# Reading an Interface: A Small Helical Binder Against a DinB-like Domain

## The target and its site

The target is a DinB-like domain-containing protein from Actinomycetota; the sequence used may be one domain of it. Such domains are typically bundles of helices.

Target sequence: MTVSICAGPNRSTGVLPRSRSSHHPRRVATTCHPATENTSLRPRLAGLTDDEYHWEPVPGCWGVRRRGESVTPPGAGPGDWVIDFAFPAPEPPPVTTIAWRIAHVVVGVFALRSHSHFGGPAVDFDSYDYPGTAAAALDALDTEYARWTAGVAALGSDGLARPCGPAEGPYSDAPLATLVLHIHREVLHHGAEIALLRDLYRARA

The binder is a minibinder of 71 residues, with four helices joined by loops.

Starting binder sequence: SAEEIIELAQELLDKFLFGDGDDDELEDAFDKFLEALDDNPDDEFKIFDPLFSGDDDDDDDYFFDFFFGFF

This is the structural model for those sequences.
Amino acid sequence: MTVSICAGPNRSTGVLPRSRSSHHPRRVATTCHPATENTSLRPRLAGLTDDEYHWEPVPGCWGVRRRGESVTPPGAGPGDWVIDFAFPAPEPPPVTTIAWRIAHVVVGVFALRSHSHFGGPAVDFDSYDYPGTAAAALDALDTEYARWTAGVAALGSDGLARPCGPAEGPYSDAPLATLVLHIHREVLHHGAEIALLRDLYRARA
Amino acid sequence: SAEEIIELAQELLDKFLFGDGDDDELEDAFDKFLEALDDNPDDEFKIFDPLFSGDDDDDDDYFFDFFFGFF
Repeated sequence: MTVSICAGPNRSTGVLPRSRSSHHPRRVATTCHPATENTSLRPRLAGLTDDEYHWEPVPGCWGVRRRGESVTPPGAGPGDWVIDFAFPAPEPPPVTTIAWRIAHVVVGVFALRSHSHFGGPAVDFDSYDYPGTAAAALDALDTEYARWTAGVAALGSDGLARPCGPAEGPYSDAPLATLVLHIHREVLHHGAEIALLRDLYRARA
Repeated sequence: SAEEIIELAQELLDKFLFGDGDDDELEDAFDKFLEALDDNPDDEFKIFDPLFSGDDDDDDDYFFDFFFGFF
């Protein structure tokens, strides 16, 4: 269902067109899904501002901050911006900014694994040059996603069946296919967190 | 095959991340992935069993725990 409207106002009729039965599809949907609504992550991040990127939902949350301003001094990273980080992680786990979650996906989920498994550029949390702007962070996300997916596409059946190897610690004997699905799970998980943080920012205003 | 399962998982992730908002396309990608799992039960077991194994009682690597972080 779903679908309709609403690009142009159809003021003369007043009623949505009947379409294919029903409804609410899922839910309210009887109405069609609004044409501009998007469930995919990257379009939902279109126009992400630096204020959104750095927004702190609660005091003391982890973020990407100017050098000298880390809530976990000294922070990590060689440039003007550092990521908040502690090991072992606090309990309960900290709330984070959008900046922090994007950096975690870019570096921890994609770039490190591209390096370990596909020969991508060497990188770690201490060496990554964290962006201070939303636009640069989204460019980094797009770049590292493309690098990861190109590596996966090149594996073939034999590559997917091989053990992950020592870079994956206690899971070193699992097939590389298992790691690929774990990476997908992490991207879906953190992508949902990022989208929710943006929704919360908008709702507070 | 394992390759088929992973190709469909990649298509699903791509729709989730970069799709044009067409829920029918996302639903179709998900249905194809599920069909590939149903059609390849031995591959499904081999791939998914390590994700959900609860029998790891050894010390975890510090590096591994951080990268599978659960924040």

The site on the target is mixed. A greasy stretch runs through L160, A177, V180 and L181, and another through L41, V187 and L188. Between and around them lie polar groups: Y145, H184, S157, D142 and R42. Binder helix 1 lies along most of this, helix 3 covers A177 and T178, and helix 4 reaches toward F85, F125 and the E168 to P170 loop.

Every structure and every effect below is computed by a structure prediction model, not measured, and real binding may differ. Each mutant is compared with the parent, the best design so far.

## Helix 1 along Y145 and V187

What happens when two phenylalanines near the end of binder helix 1 change together, F16Y and F18D?

Prediction: this mutant is disfavored by the calculation, and the parent stays. In the parent, F16 lies against the target's L188 and its backbone hydrogen bonds with the backbone of L41, while F18 covers R42 and Y145. The mutant is not placed with confidence, so its new contacts can't be read. One inference is that aspartate gives up the broad aromatic surface F18 offers, but the pair is not separated.

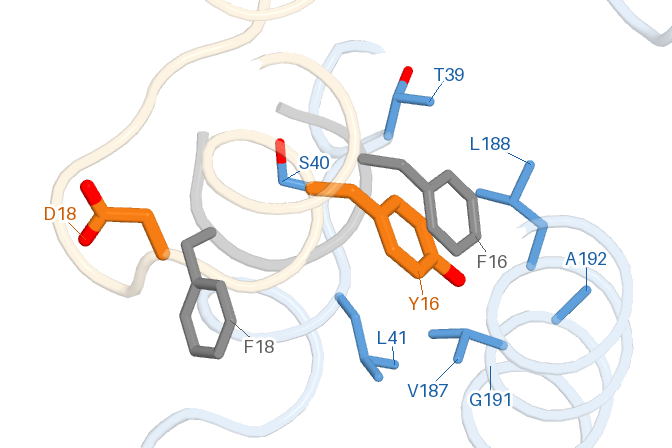
F16Y and F18D in close-up, old side chains gray, new ones orange, and target residues including L41, V187 and L188 blue. In every panel, a dashed line is a polar contact in that particular model; some don't hold up in repeat predictions, and the text doesn't count them.

What if the swaps are spread out: A9E in helix 1, P50L in helix 3 and Y62W at the start of helix 4?

Prediction: the mutant is less likely to bind, by the model, so none of the three is kept. A9 only brushes the target's L181 and H184, P50 rests against A174 and T178, and Y62 has no lasting partner. The mutant's own placement is uncertain, and the parent's contacts don't explain the result or single out a swap.

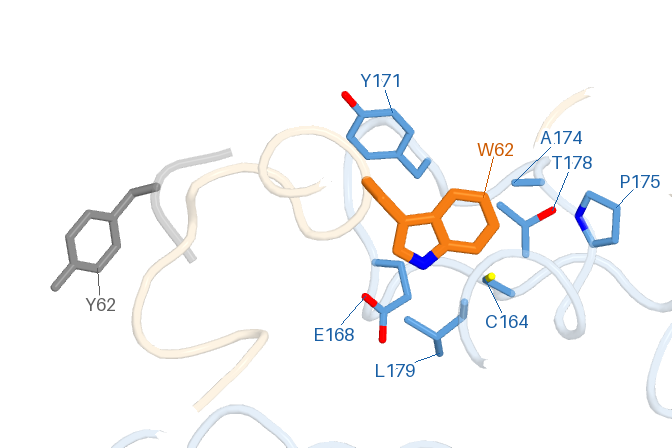
Y62W in close-up, with the mutant laid onto the earlier design's pose, near target residues including E168, Y171 and A174.

Does helix 1 accept an amide in its middle? The mutant combines L13N with P50A in helix 3 and G69R in helix 4.

Prediction: a poorer predicted binder, and the parent is unchanged. L13 sits among the target's Y145, H184, V187 and L188, P50 again meets A174 and T178, and G69 just reaches H104, E186 and H190. No reliable placement emerges for the mutant. Asparagine is polar where leucine is greasy, which plausibly suits V187 and L188 badly, though the other two swaps may share the cost.

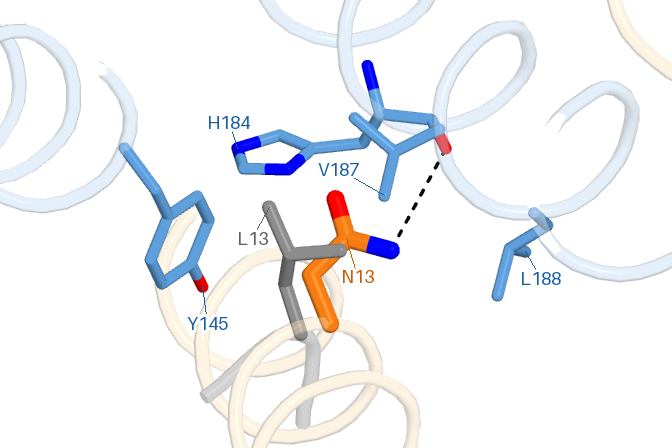
L13N in close-up, with the target's Y145, H184, V187 and L188.

What do two gentler swaps do at the end of helix 1, L17M and F18Y?

Prediction: together they are favored by the calculation, and both carry forward into a new parent. M17 keeps its backbone hydrogen bond with the backbone of the target's R42 and its contact with Y145 and V187, trading L41 for L141. Y18 still covers R42 and Y145, and adds contact and a hydrogen bond with D142. Elsewhere F16 gains L41 and F71 loses W62. A likely reason is that tyrosine keeps the aromatic ring while adding a polar group that D142 can use.

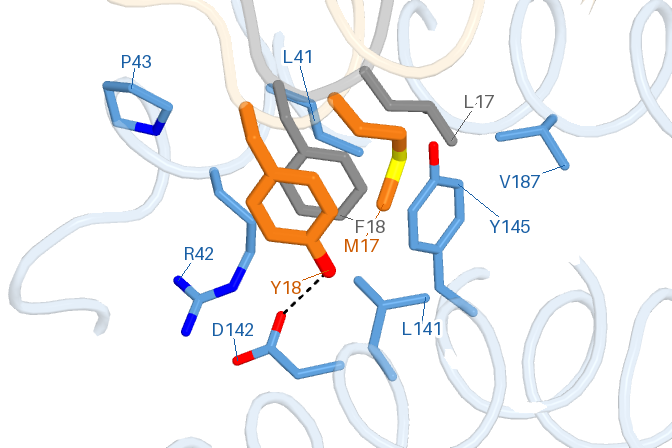
L17M and F18Y in close-up, with target residues including R42, L141, D142 and Y145.

## Helix 3, helix 4 and the faces beside them

Can a proline in helix 3 become a long, charged side chain? This mutant has P50R, plus L26I in helix 2.

Prediction: the two swaps are harmless, with no real change, so the parent is kept as it is. P50 touches the target's T178; R50 touches A174 instead. I26 grazes T39 as L26 does, and also S40. F64 loses contact with Y171 as the pose shifts. Arginine's long chain can perhaps rest on small residues while its charge stays in water.

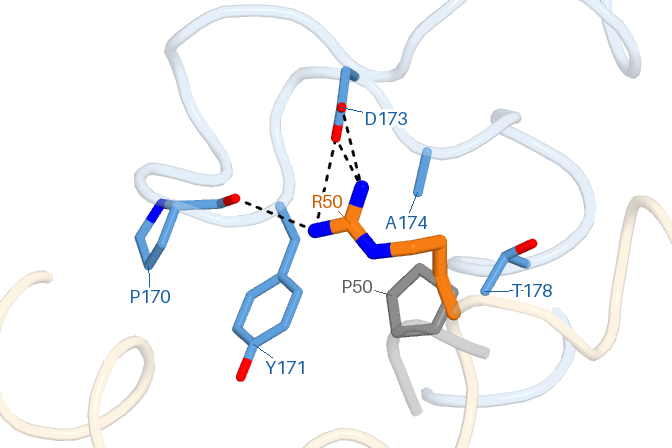
P50R in close-up, with target residues including Y171, A174 and T178.

What about positions with little or no contact: E44S in helix 3, D59E in a loop and Y62S at the start of helix 4?

Prediction: this mutant is more likely to bind, by the model, and all three swaps join the parent. Only Y62 comes near the target, grazing P93, and S62 gives that up. Neither of the other positions makes a lasting contact before or after. The interface therefore doesn't explain the gain, and nothing shows which swap matters.

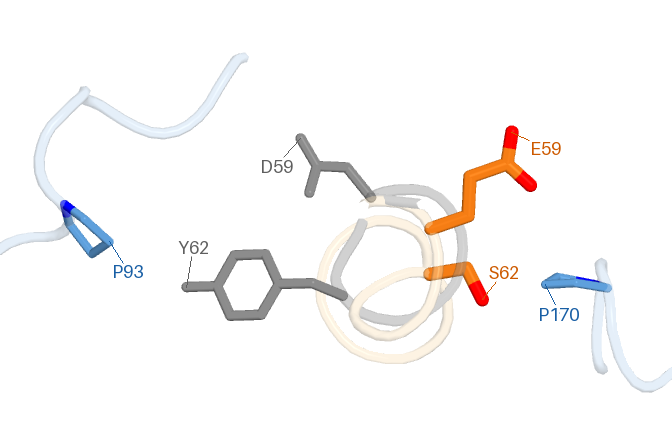
Y62S and D59E in close-up, with the target's P93 and P170.

Would new polar groups help at opposite ends of the binder, A2E at the start of helix 1 and F68H in helix 4?

Prediction: the combination is harmful, and the parent stands. A2 lightly meets the target's L160, and E2 meets nothing. H68 only grazes L112, where F68 has no lasting contact. Nearby, E3 leaves L160 for S157, and I47 loses A177 and its backbone hydrogen bond to T178. A charged glutamate is probably a poor neighbor for greasy L160, but F68H could contribute too.

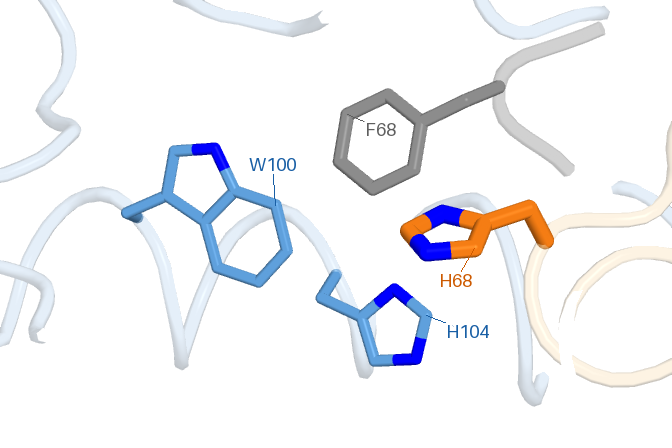
F68H in close-up, with the old binder laid onto the new pose, near the target's W100 and H104.

Four swaps at once now: A9H and L13M in helix 1, E27M in helix 2 and F63S in helix 4. Do they add up to anything?

Prediction: the calculation sees no meaningful difference, so none is carried forward. H9 gains firm contact with the target's L181 and H184, including a hydrogen bond to H184. M13 keeps H184 and V187 but exchanges Y145 for L188. S63 reaches F87 and P88, and its side chain hydrogen bonds to the backbone of A89; M27 touches nothing. Q10 gives up V152 and its packing against H184 for hydrogen bonds to Y145 and T149. Methionine is also greasy, which may be why position 13 tolerates it.

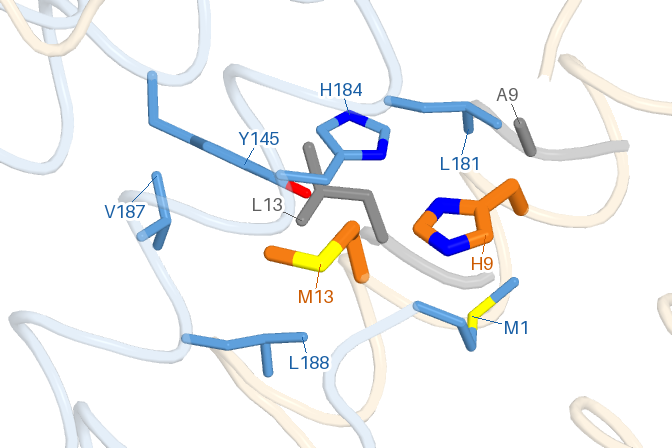
L13M and A9H in close-up, with target residues including Y145, L181, H184 and V187.

How much does the shape of a greasy side chain matter in helix 3? Here I47L comes with D65G in helix 4.

Prediction: a poorer predicted binder, and the parent is retained. Yet L47 keeps everything I47 has: contact with the target's A177 and L181, and a backbone hydrogen bond to T178. Residue 65 touches nothing in either design, and E3 even gains contact with S157. The contacts leave this result unexplained.

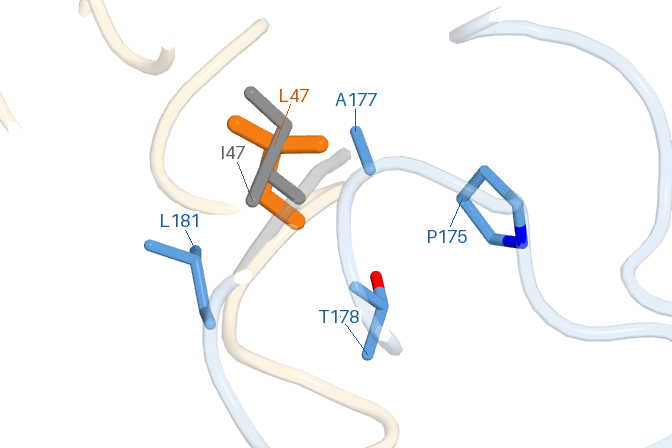
I47L in close-up, with the target's P175, A177, T178 and L181.

Can the binder's tail become more polar, with F70N and F71Q, while G54A changes a loop?

Prediction: the mutant is disfavored by the calculation and set aside. None of the three residues has a lasting target contact before or after. The visible loss is at I47, which drops A177, L181 and its backbone hydrogen bond to T178, while E3 gains S157, F16 gains G191 and F33 gains L181. The loosened helix 3 may be part of the cost, but no swap can be blamed for it.

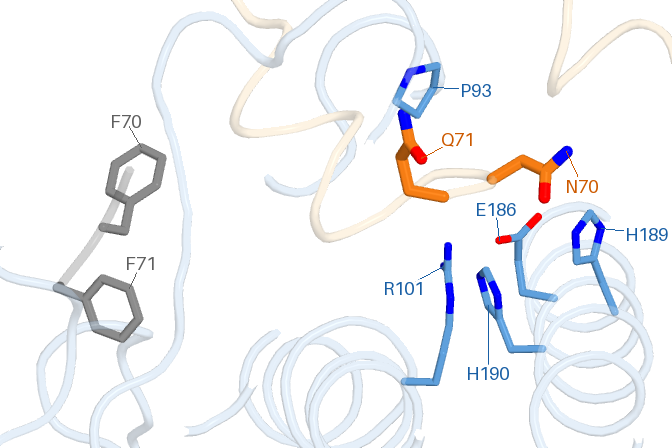
F71Q and F70N in close-up, with the old binder laid onto the new pose, near target residues including P93, R101 and H190.

## The S157 end and the T39 loop

Does the acid at position 3 need its charge? The mutant pairs E3Q in helix 1 with D65G in helix 4.

Prediction: less likely to bind, by the model, so E3 and D65 remain. E3 lies against the target's G156 and L160 and hydrogen bonds to S157. Q3 keeps the hydrogen bond but loses both packing contacts. D23 gains a hydrogen bond to T39, and L51 loses H182. The thinner packing at position 3 is a plausible cost, although D65G is also present.

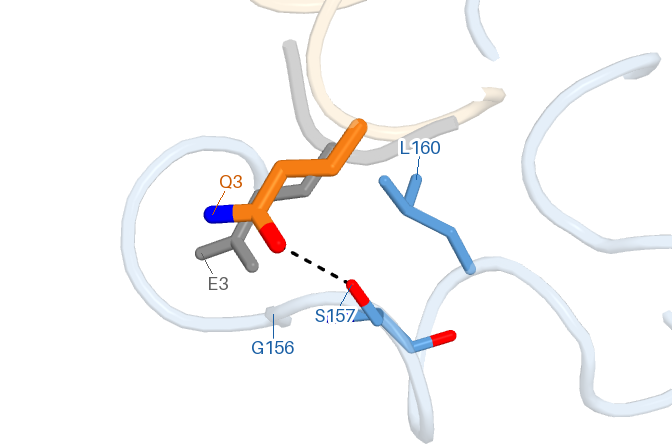
E3Q in close-up, with the target's G156, S157 and L160.

What follows when an acid in helix 2 turns greasy, D23L, and a serine in helix 4 turns acidic, S62D?

Prediction: this pair is harmful, and the parent is kept. D23 only grazes the target's T39, and L23 loses even that; residue 62 has no partner either way. F16 gains G191 and F33 gains L181, while P50 loses A174. Such small changes don't account for the outcome.

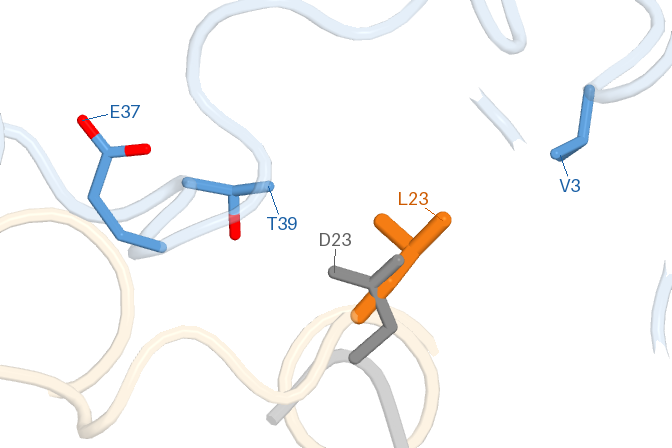
D23L in close-up, with the target's V3, E37 and T39.

Can helix 1 use larger or more polar side chains at its quiet positions? The swaps are A2I, A9S and L12F there, with D23L in helix 2.

Prediction: a better predicted binder, and all four swaps enter the parent. I2 rests firmly against the target's L160, S9 hydrogen bonds to H184, and F12 covers L188, which L12 doesn't reach. L23 merely grazes T39, as D23 does. Q10 gains hydrogen bonds to Y145 and T149 but leaves V152, F16 gains V187, and L51 loses H182. Added greasy surface at 2 and 12 probably helps, though the four are never separated.

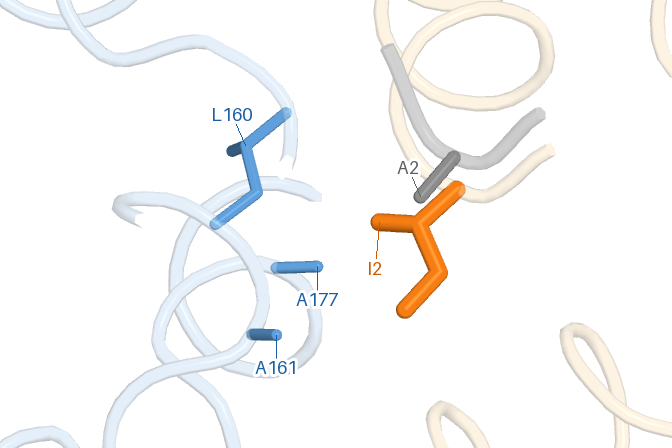
A2I in close-up, with the target's L160, A161 and A177.

## The A177 patch and its surroundings

Is there room for a ring at position 6? This mutant has I6F in helix 1, L51I in helix 3, and F64T and F68L in helix 4.

Prediction: the swaps are harmful as a set, and the parent holds. F6 meets the same target residues as I6: L160, A177, V180 and L181. I51 keeps T178, but T64 loses E168, G169 and P170, and L68 trades a light touch on H182 for one on R113. I2 gains S157. E3 leaves L160 and now hydrogen bonds to the backbone of S157, not its side chain, and I47 loses A177. Phenylalanine is bulkier than isoleucine and may crowd this patch, but that is only one possibility among four swaps.

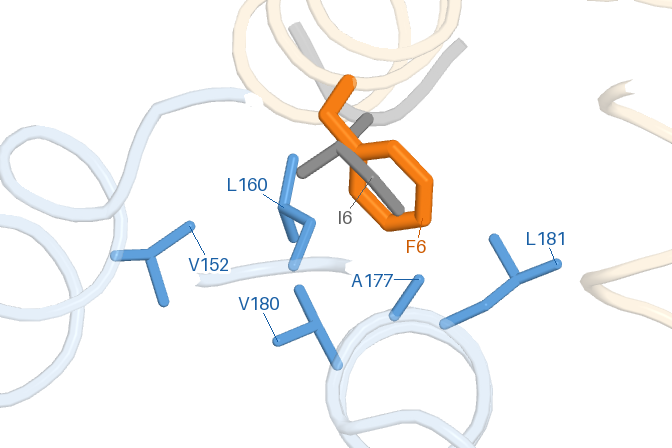
I6F in close-up, with the target's V152, L160, A177, V180 and L181.

What if bulk and polarity change at four contact points: F16W in helix 1, G21I in the following loop, and F48Y and L51H in helix 3?

Prediction: this mutant is strongly disfavored by the calculation, by a large margin, and nothing is kept. W16 preserves all of F16's contacts, with L41, V187, L188 and G191 of the target. I21, however, loses the backbone hydrogen bonds that G21 makes to N38 and S40. Y48 trades L181 for Y171, T178 and H182, and H51 loses T178. I2 drops L160, and I47 drops A177 and T178, while F45 picks up T178 and L181. Isoleucine's bulk may keep the loop from coming as close as glycine allows, though the other swaps may matter as much.

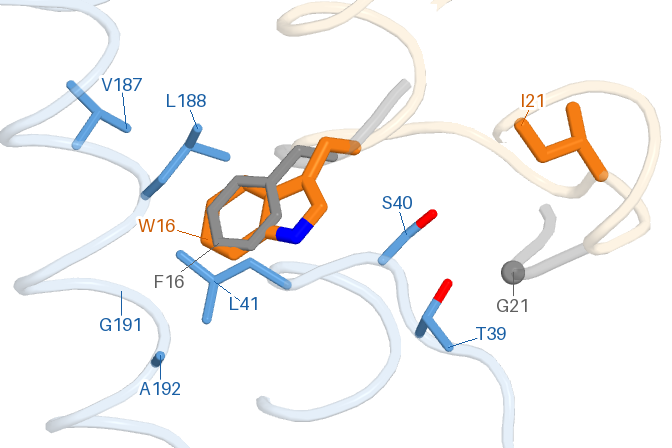
F16W and G21I in close-up, with target residues including S40, L41, V187 and G191.

Can the binder do without its acid at position 3 altogether? E3L is joined by K46M in helix 3, and by F64K and F70Y in helix 4.

Prediction: the set is harmless, about level with the parent, which stays in place. L3 keeps the target's G156 but loses L160 and the hydrogen bond to S157. M46 grazes P175 and T178, as K46 does. K64 gives up E168, G169 and P170, Y70 just reaches P93, and I2 gains A161. The lost contacts may be dispensable, or other changes may offset them.

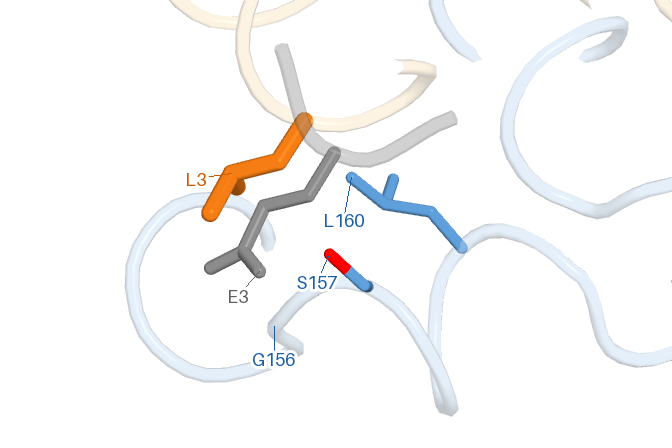
E3L in close-up, with the target's G156, S157 and L160.

What does glutamine do at position 3 in the current parent, where E3Q comes with G54A in a loop and D65G in helix 4?

Prediction: no appreciable change, so the parent is not replaced. Q3 now stays against the target's G156 and L160, adds S157, and hydrogen bonds to both the side chain and the backbone of S157. A54 gains Y171, and G65 touches nothing. Glutamine is polar without being charged, so the hydrogen bonding here probably doesn't depend on charge.

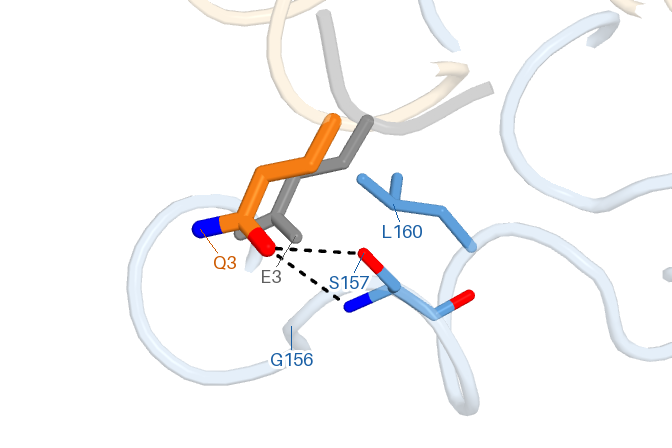
E3Q in close-up, with the target's G156, S157 and L160.

How does the binder respond to trimming: F12L in helix 1, I47V and F52I in helix 3, and F71Y, which adds a hydroxyl at the tail?

Prediction: the mutant is a poorer predicted binder, and the parent remains. L12 loses the target's L188. V47 keeps L181 and its backbone hydrogen bond to T178 but loses A177. I52 has no partner, like F52, and Y71 keeps only a light touch on H190. L51 gains H182, and F64 loses E168. Smaller side chains at 12 and 47 reach less greasy surface, a plausible cost that the set cannot prove.

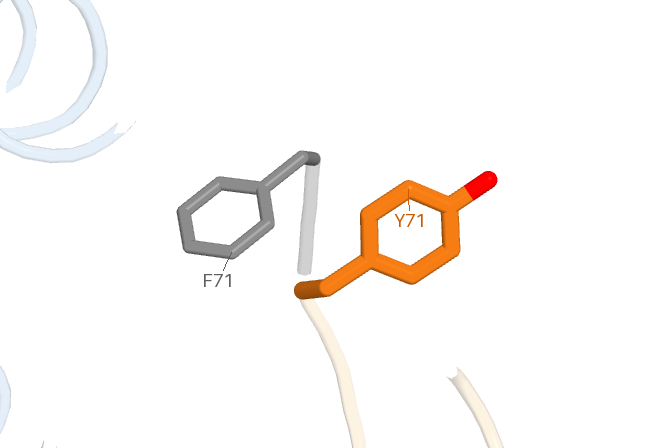
F71Y in close-up, with the old binder laid onto the new pose and no target residue close enough to be drawn.

## The complete interface

The best design overall is the parent formed by A2I, A9S, L12F and D23L on top of L17M, F18Y, E44S, D59E and Y62S. It is a far better predicted binder than the starting design, and its modelled interface is confident. Beyond the contacts already described, E27 forms a salt bridge with the target's R11, and F66 lies against W62, F85 and A89.

Final binder sequence: SIEEIIELSQEFLDKFMYGDGDLDELEDAFDKFLEALDDNPDDSFKIFDPLFSGDDDDEDDSFFDFFFGFF

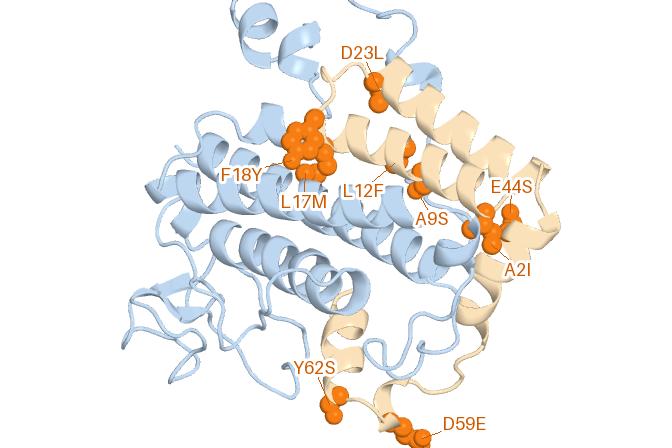
The whole final complex, target pale blue and binder pale orange, with the side chains that differ from the start as orange spheres.

## What this target wants from a binder

The predictions favor a helix 1 that is greasy where the target is greasy and polar where it is polar. Isoleucine at 2 and 6, phenylalanine at 12 and leucine at 13 serve L160, the A177 patch, L188 and V187. Methionine at 13 is tolerated, while asparagine there appears only in a disfavored mutant. At 16, phenylalanine is the safest choice, since tyrosine and tryptophan each appear only in disfavored sets. Methionine at 17 and tyrosine at 18 are favored as a pair, the tyrosine answering both R42 and D142.

Small or polar side chains suit position 9, beside H184: serine belongs to a favored set and histidine is tolerated. Position 3 is flexible. Glutamate works, leucine is tolerated in company, and glutamine gives mixed results.

In helix 3, isoleucine at 47 and leucine at 51 are best left alone, as every mutant that changes either is disfavored. Glycine at 21 also looks worth keeping, though its only swap comes with three others.

The predictions advise against acids at 2, 9 and 18, and against trimming greasy contacts at 12 and 47, always with the doubt that other swaps were present. Contact counts alone are a weak guide: some favored swaps touch nothing, and some disfavored ones keep every contact.